Student: Which surface of this peroxiredoxin, from the Bacteroidota/Chlorobiota group, does the binder cover? These are the starting sequences.

Target: MTIKTGDMIPEFSLNSFSHSDEVKKYSISDFKGKKNVLLVFFPMAFTGVCSEQNCTISDSLGDFASKDLEVLGISTDGTFVQKEFAKTKGIKYPLLSDFNREVIKKLGLVHDVFAHEQKETAKRAVVLINKEGEITYMEITENPGVQVKFDKLKEAVEALG

Starting minibinder: SNEEEYELFDKLVDVMERRAKREGEKLFLQEVNSIRDADDEKYRKYIDNYNSEQMREIIKAFQ

Tutor: It covers a target helix carrying F80, V81, K83, E84 and K87, and nearby loops bearing F17, M44, F46, T47 and H116, a mix of hydrophobic and charged groups. All structures and binding outcomes here are computed, and none is measured in an assay.

Student: Each round alters the template, the best design so far. What does R19N do in the binder's first helix?

Tutor: Predicted affinity falls. A long, positive side chain becomes short and neutral, but neither this variant nor the starting design docks reliably, so contacts cannot explain it.

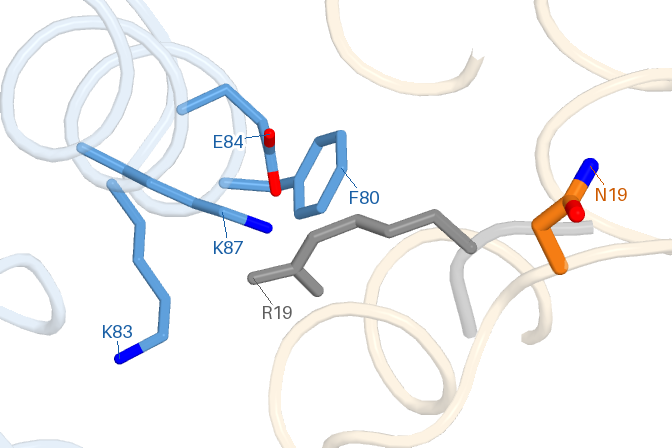
R19N near target F80, K83, E84 and K87, with the old side chain gray, the new one orange and target residues blue. Throughout, dashed lines are the polar contacts of just the one model drawn; a bond that most other predictions lack is treated as absent in the text.

Student: What about E31M/A61L, in the second and fourth helices?

Tutor: The pair underperforms in silico. Both substitutions add hydrophobic surface, yet the binder's placement stays uncertain, and neither can be blamed individually.

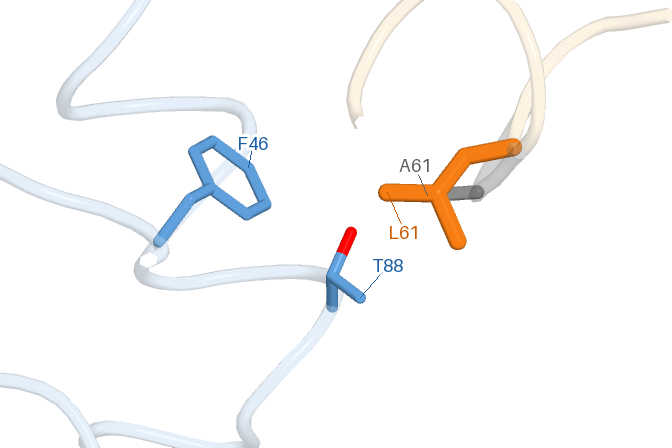
A61L with target F46 and T88.

Student: And E25D/E57F?

Tutor: Predicted affinity drops. A loop acid shortens and a fourth-helix acid turns aromatic, with no dependable pose to show why that hurts.

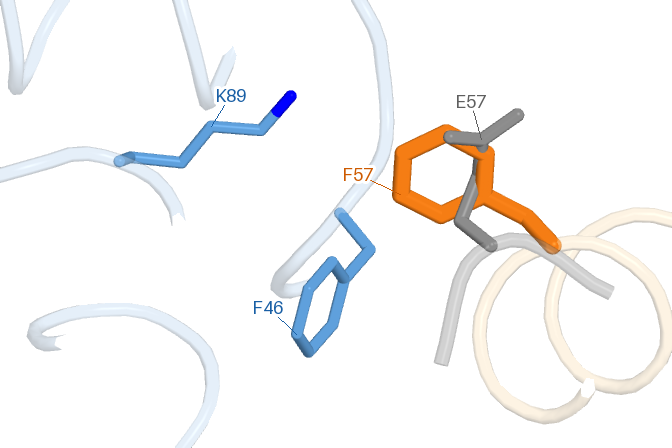
E57F with target F46 and K89.

Student: How does R19K/S52V fare?

Tutor: Predicted affinity is about level, so the template stays. The variant does have a readable pose: binder K19 lies against target E84 and forms a salt bridge with it, though close to the like-charged K87. V52, in the fourth helix, makes no consistent target contact.

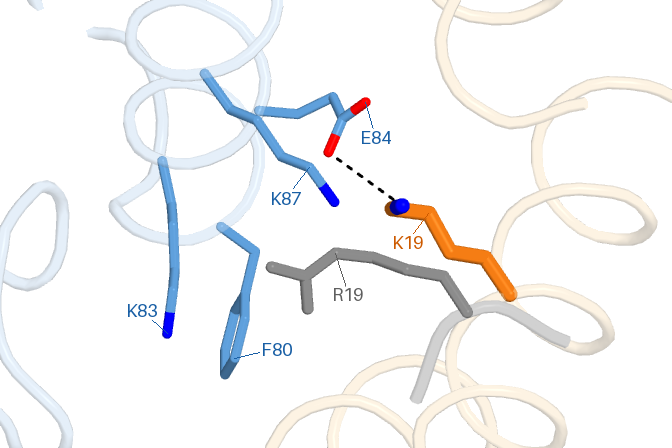
R19K with target F80, K83, E84 and K87.

Student: What of Q54D, in the fourth helix?

Tutor: It underperforms in silico. A neutral amide becomes a shorter acid, but the docking is too uncertain to supply a reason.

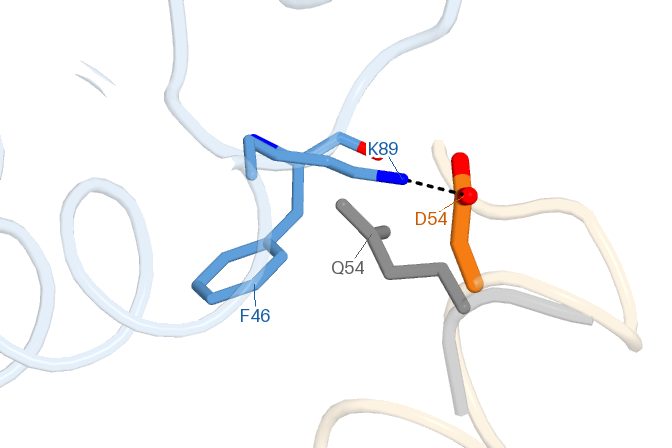
Q54D with target F46 and K89, the old binder overlaid on the new pose.

Student: And I58L, in the same helix?

Tutor: Predicted affinity rises, and this becomes the template. The binder now has a credible pose, with L58 nestled against target F46 and V81. Leucine branches farther from the backbone than isoleucine and is more at home in helices, which may help it fit this hydrophobic patch.

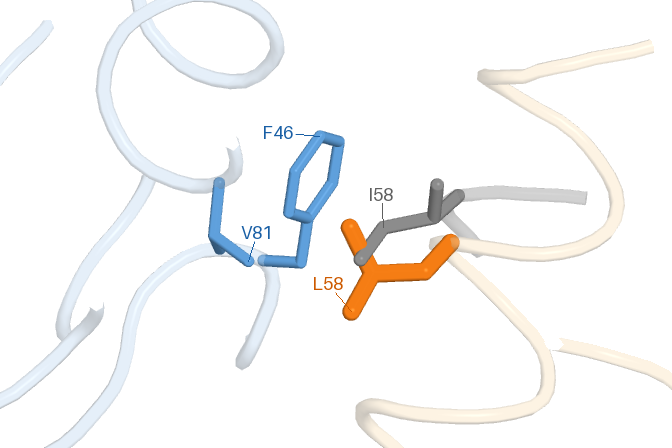
I58L with target F46 and V81.

Student: What does I47W do in the third helix?

Tutor: It lowers predicted affinity. Neither side chain touches the target consistently, so the interface offers no explanation. The bulky ring might disturb the binder itself.

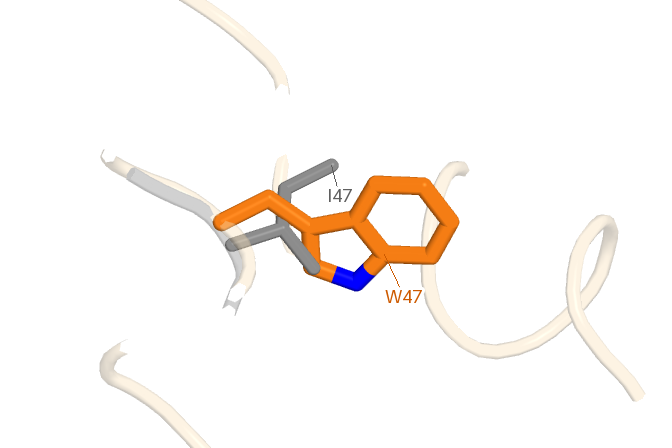
I47W, with no target residue near enough to draw.

Student: How about F28Y, in the second helix?

Tutor: In silico it is roughly a tie, and the template stands. Binder F28 touches target F80, whereas Y28 also reaches F17, K83 and E84, hydrogen bonding to the last. Binder L27 gains target F17, while binder A61 loses E84. The gains may be offset by that loss or by the cost of taking a hydroxyl out of water.

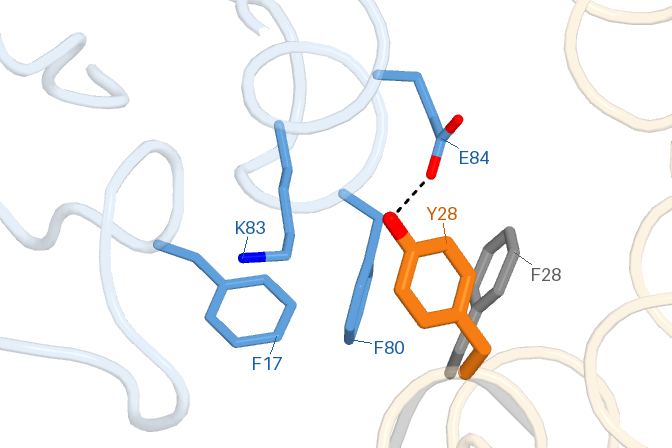
F28Y with target F17, F80, K83 and E84.

Student: What happens with Y50F/A61K?

Tutor: Predicted affinity falls sharply. In the template, the binder's loop residue Y50 rests on target V81, and A61 on F46 and E84. The variant has no reliable pose. Either the missing hydroxyl or a long, charged lysine in alanine's small space could be responsible.

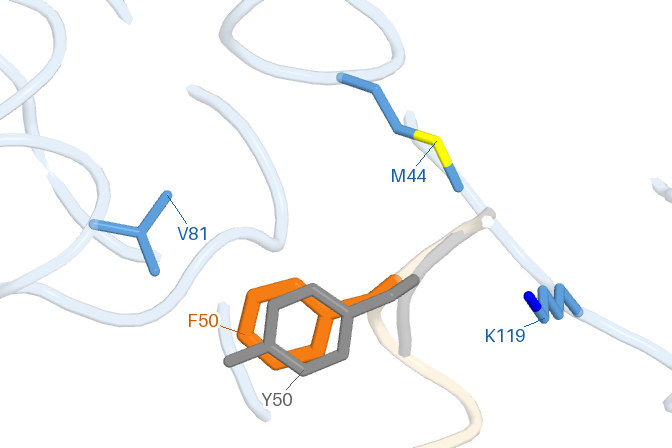
Y50F with target M44, V81 and K119.

Student: And L58A?

Tutor: It underperforms badly in silico, and the pose becomes uncertain. Alanine's methyl probably cannot fill the space that leucine occupies against target F46 and V81.

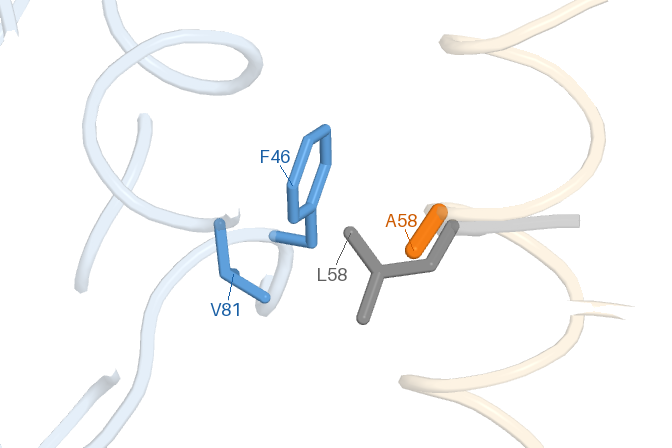
L58A with target F46 and V81.

Student: What about Y50W?

Tutor: Predicted affinity plunges. Binder Y50 lies against target V81, while the tryptophan variant finds no dependable placement. Being aromatic seems insufficient here, and tyrosine's size or hydroxyl may matter.

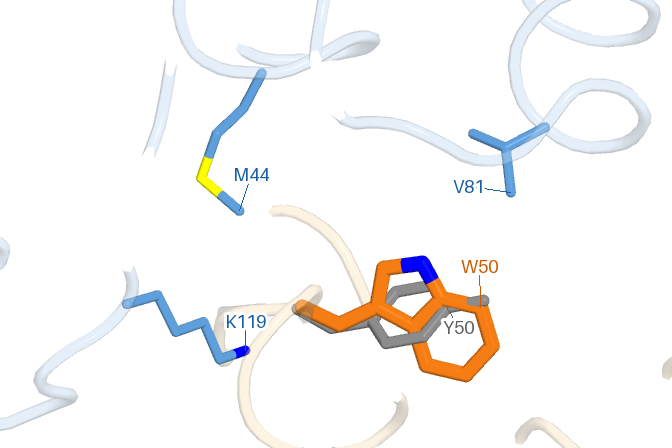
Y50W with target M44, V81 and K119.

Student: How does E53Y do, in the fourth helix?

Tutor: Predicted affinity is essentially unchanged, so it is not adopted. Glutamate and tyrosine both lean on target T47, and the ring finds no additional partner.

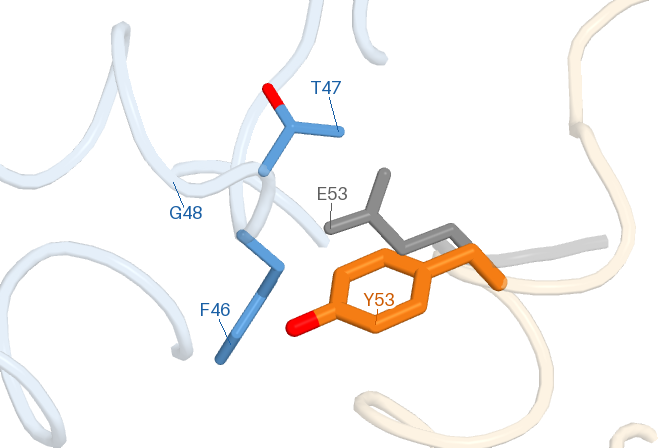
E53Y with target F46, T47 and G48.

Student: What does R19N do on the present template?

Tutor: It underperforms by a wide margin in silico. Binder R19 forms a salt bridge with target E84, despite K87 nearby, and with asparagine the pose is no longer trustworthy. Since lysine also makes that bridge, a long, positive side chain is probably what counts.

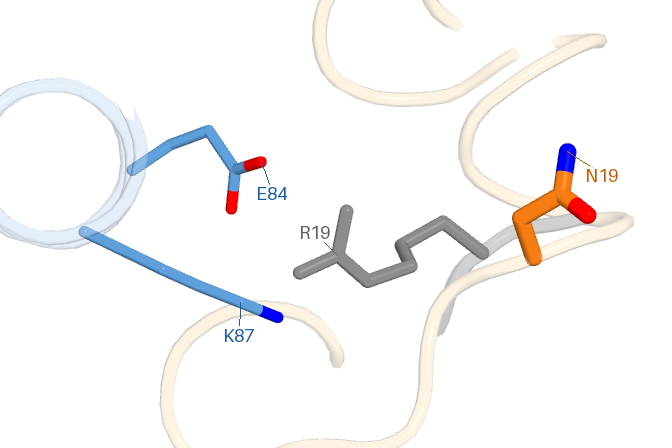
R19N with target E84 and K87, the variant overlaid on the earlier design's pose.

Student: And D48S, in the third helix?

Tutor: It outperforms the template in silico and replaces it. Binder D48 only grazes target K119, whereas S48 forms a backbone-to-backbone hydrogen bond with it. Binder E5 also no longer sits near the like-charged target E117. A small, neutral residue may let the backbones approach more comfortably.

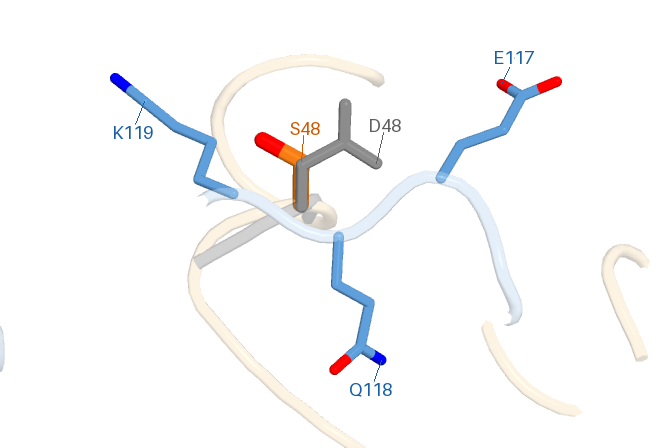
D48S with target E117, Q118 and K119.

Student: What comes of L27Y, in the second helix?

Tutor: Predicted affinity declines. Leucine and tyrosine both contact target F80, so the larger ring gains no partner, and the contacts leave the decline unexplained.

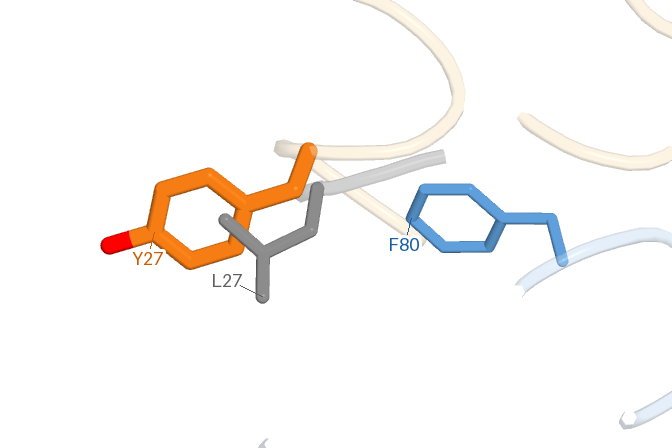
L27Y with target F80.

Student: What about F28Y with S48 in place?

Tutor: Predicted affinity falls steeply. Binder Y28 again extends from target F80 to F17, K83 and E84, with its hydrogen bond to E84. But binder S48 loses its bond to K119, binder E53 loses one to the target G48 backbone, and binder A61 leaves F46. Accommodating tyrosine seems to pull other parts of the interface apart.

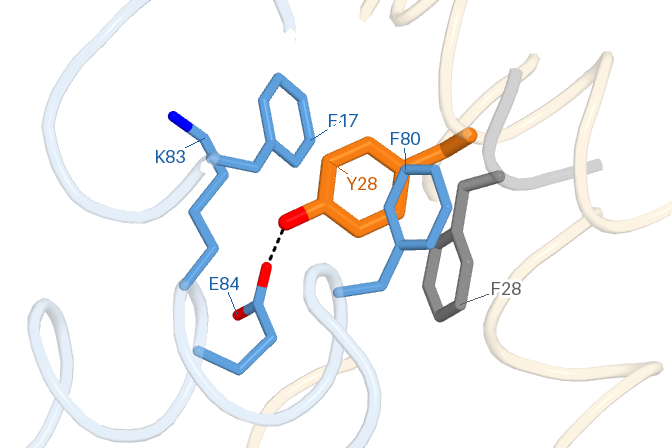
F28Y with target F17, F80, K83 and E84.

Student: And F28Y/E53F?

Tutor: The pair far outperforms the template in silico, and both substitutions are carried forward. The pose shifts. Where binder E53 touches target T47 and bonds to the G48 backbone, F53 settles among M44, F46, T47 and H116. Y28 contacts target F17, F80 and K83 and hydrogen bonds to E84.

Binder L27 trades F80 for F17 and E22, and binder Y50 picks up V81. The S48 bond to K119 goes, as does one from binder N49 to target R101.

Since F28Y alone does poorly on the same template, E53F makes the difference, though it is never tried without Y28. Its ring may anchor a pose that suits Y28. Tyrosine at 53 brings no such gain on an earlier template, so either the hydroxyl or the context seems to matter.

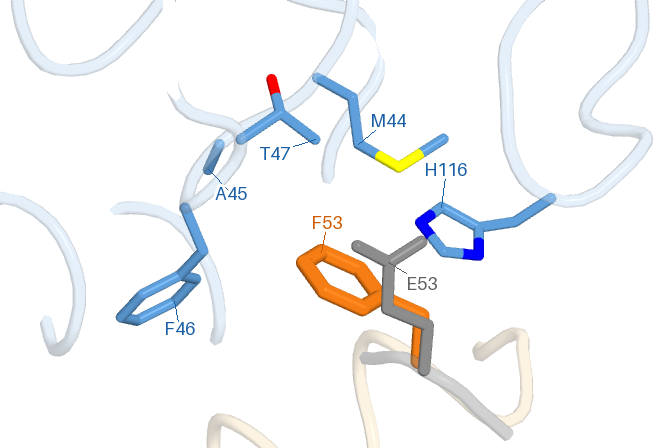
E53F with target M44, A45, F46, T47 and H116, the old binder overlaid on the new pose.

Student: What does F62I do, in the fourth helix?

Tutor: It cuts predicted affinity heavily. Both side chains lie against target E84, so a change of partners is not the explanation. The broad ring may cover that surface better, or support the binder's own fold.

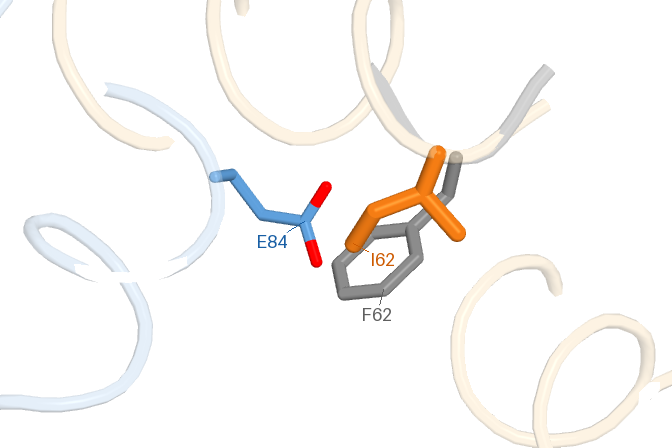
F62I with target E84.

Student: And L58I?

Tutor: Predicted affinity drops a long way. Isoleucine retains leucine's contacts with target V81 and E84 and adds F46. Binder M16 gains F80, R19 meets K87, and E25 forms a salt bridge with K83. However, binder F53 loses target M44, Q54 loses V81, and A61 loses E84. Branching beside the backbone plausibly unseats the fourth helix, at a cost the new contacts do not repay.

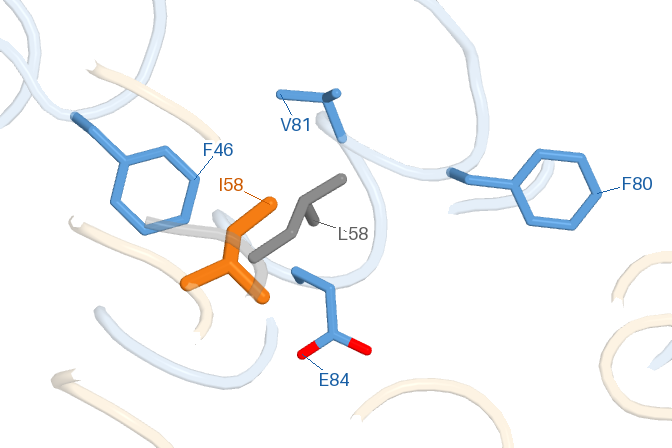
L58I with target F46, F80, V81 and E84.

Student: Which design is best overall?

Tutor: The one carrying F28Y/D48S/E53F/I58L. It has a confidently modelled interface and far higher predicted affinity than the start.

Final binder: SNEEEYELFDKLVDVMERRAKREGEKLYLQEVNSIRDADDEKYRKYISNYNSFQMRELIKAFQ

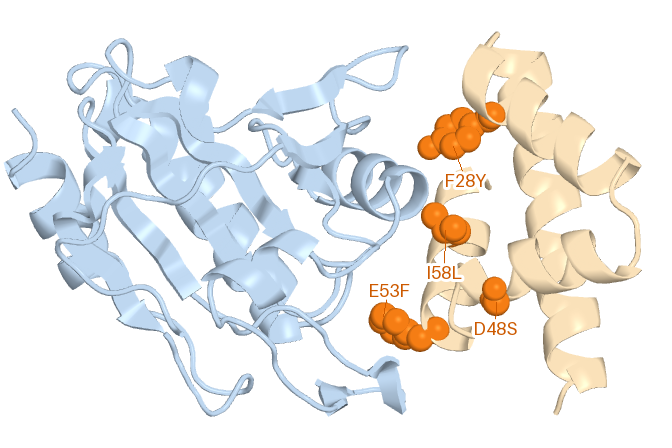
The final complex, with the target pale blue, the binder pale orange and side chains that differ from the start as orange spheres.

Student: So what does this target want from a binder?

Tutor: The predictions favor a well-seated fourth helix, with leucine at 58 against target V81 and E84, phenylalanine at 53 among M44, F46, T47 and H116, and phenylalanine at 62 over E84. Binder Q54 supports it with a hydrogen bond to target D77.

Around that helix, they favor a long, positive residue at 19 to pair with target E84, leucine at 27 by F17, and tyrosine at 50 on V81. Tyrosine at 28 suits F17, F80, K83 and E84, but comes out ahead only alongside F53. Serine at 48 is preferred to aspartate in the earlier pose, although its backbone bond does not survive the shift.

They argue against isoleucine or alanine at 58, isoleucine at 62, asparagine at 19, tyrosine at 27, and tryptophan at 47 or 50. Extra contacts are no guarantee of higher predicted affinity when others are lost to make them.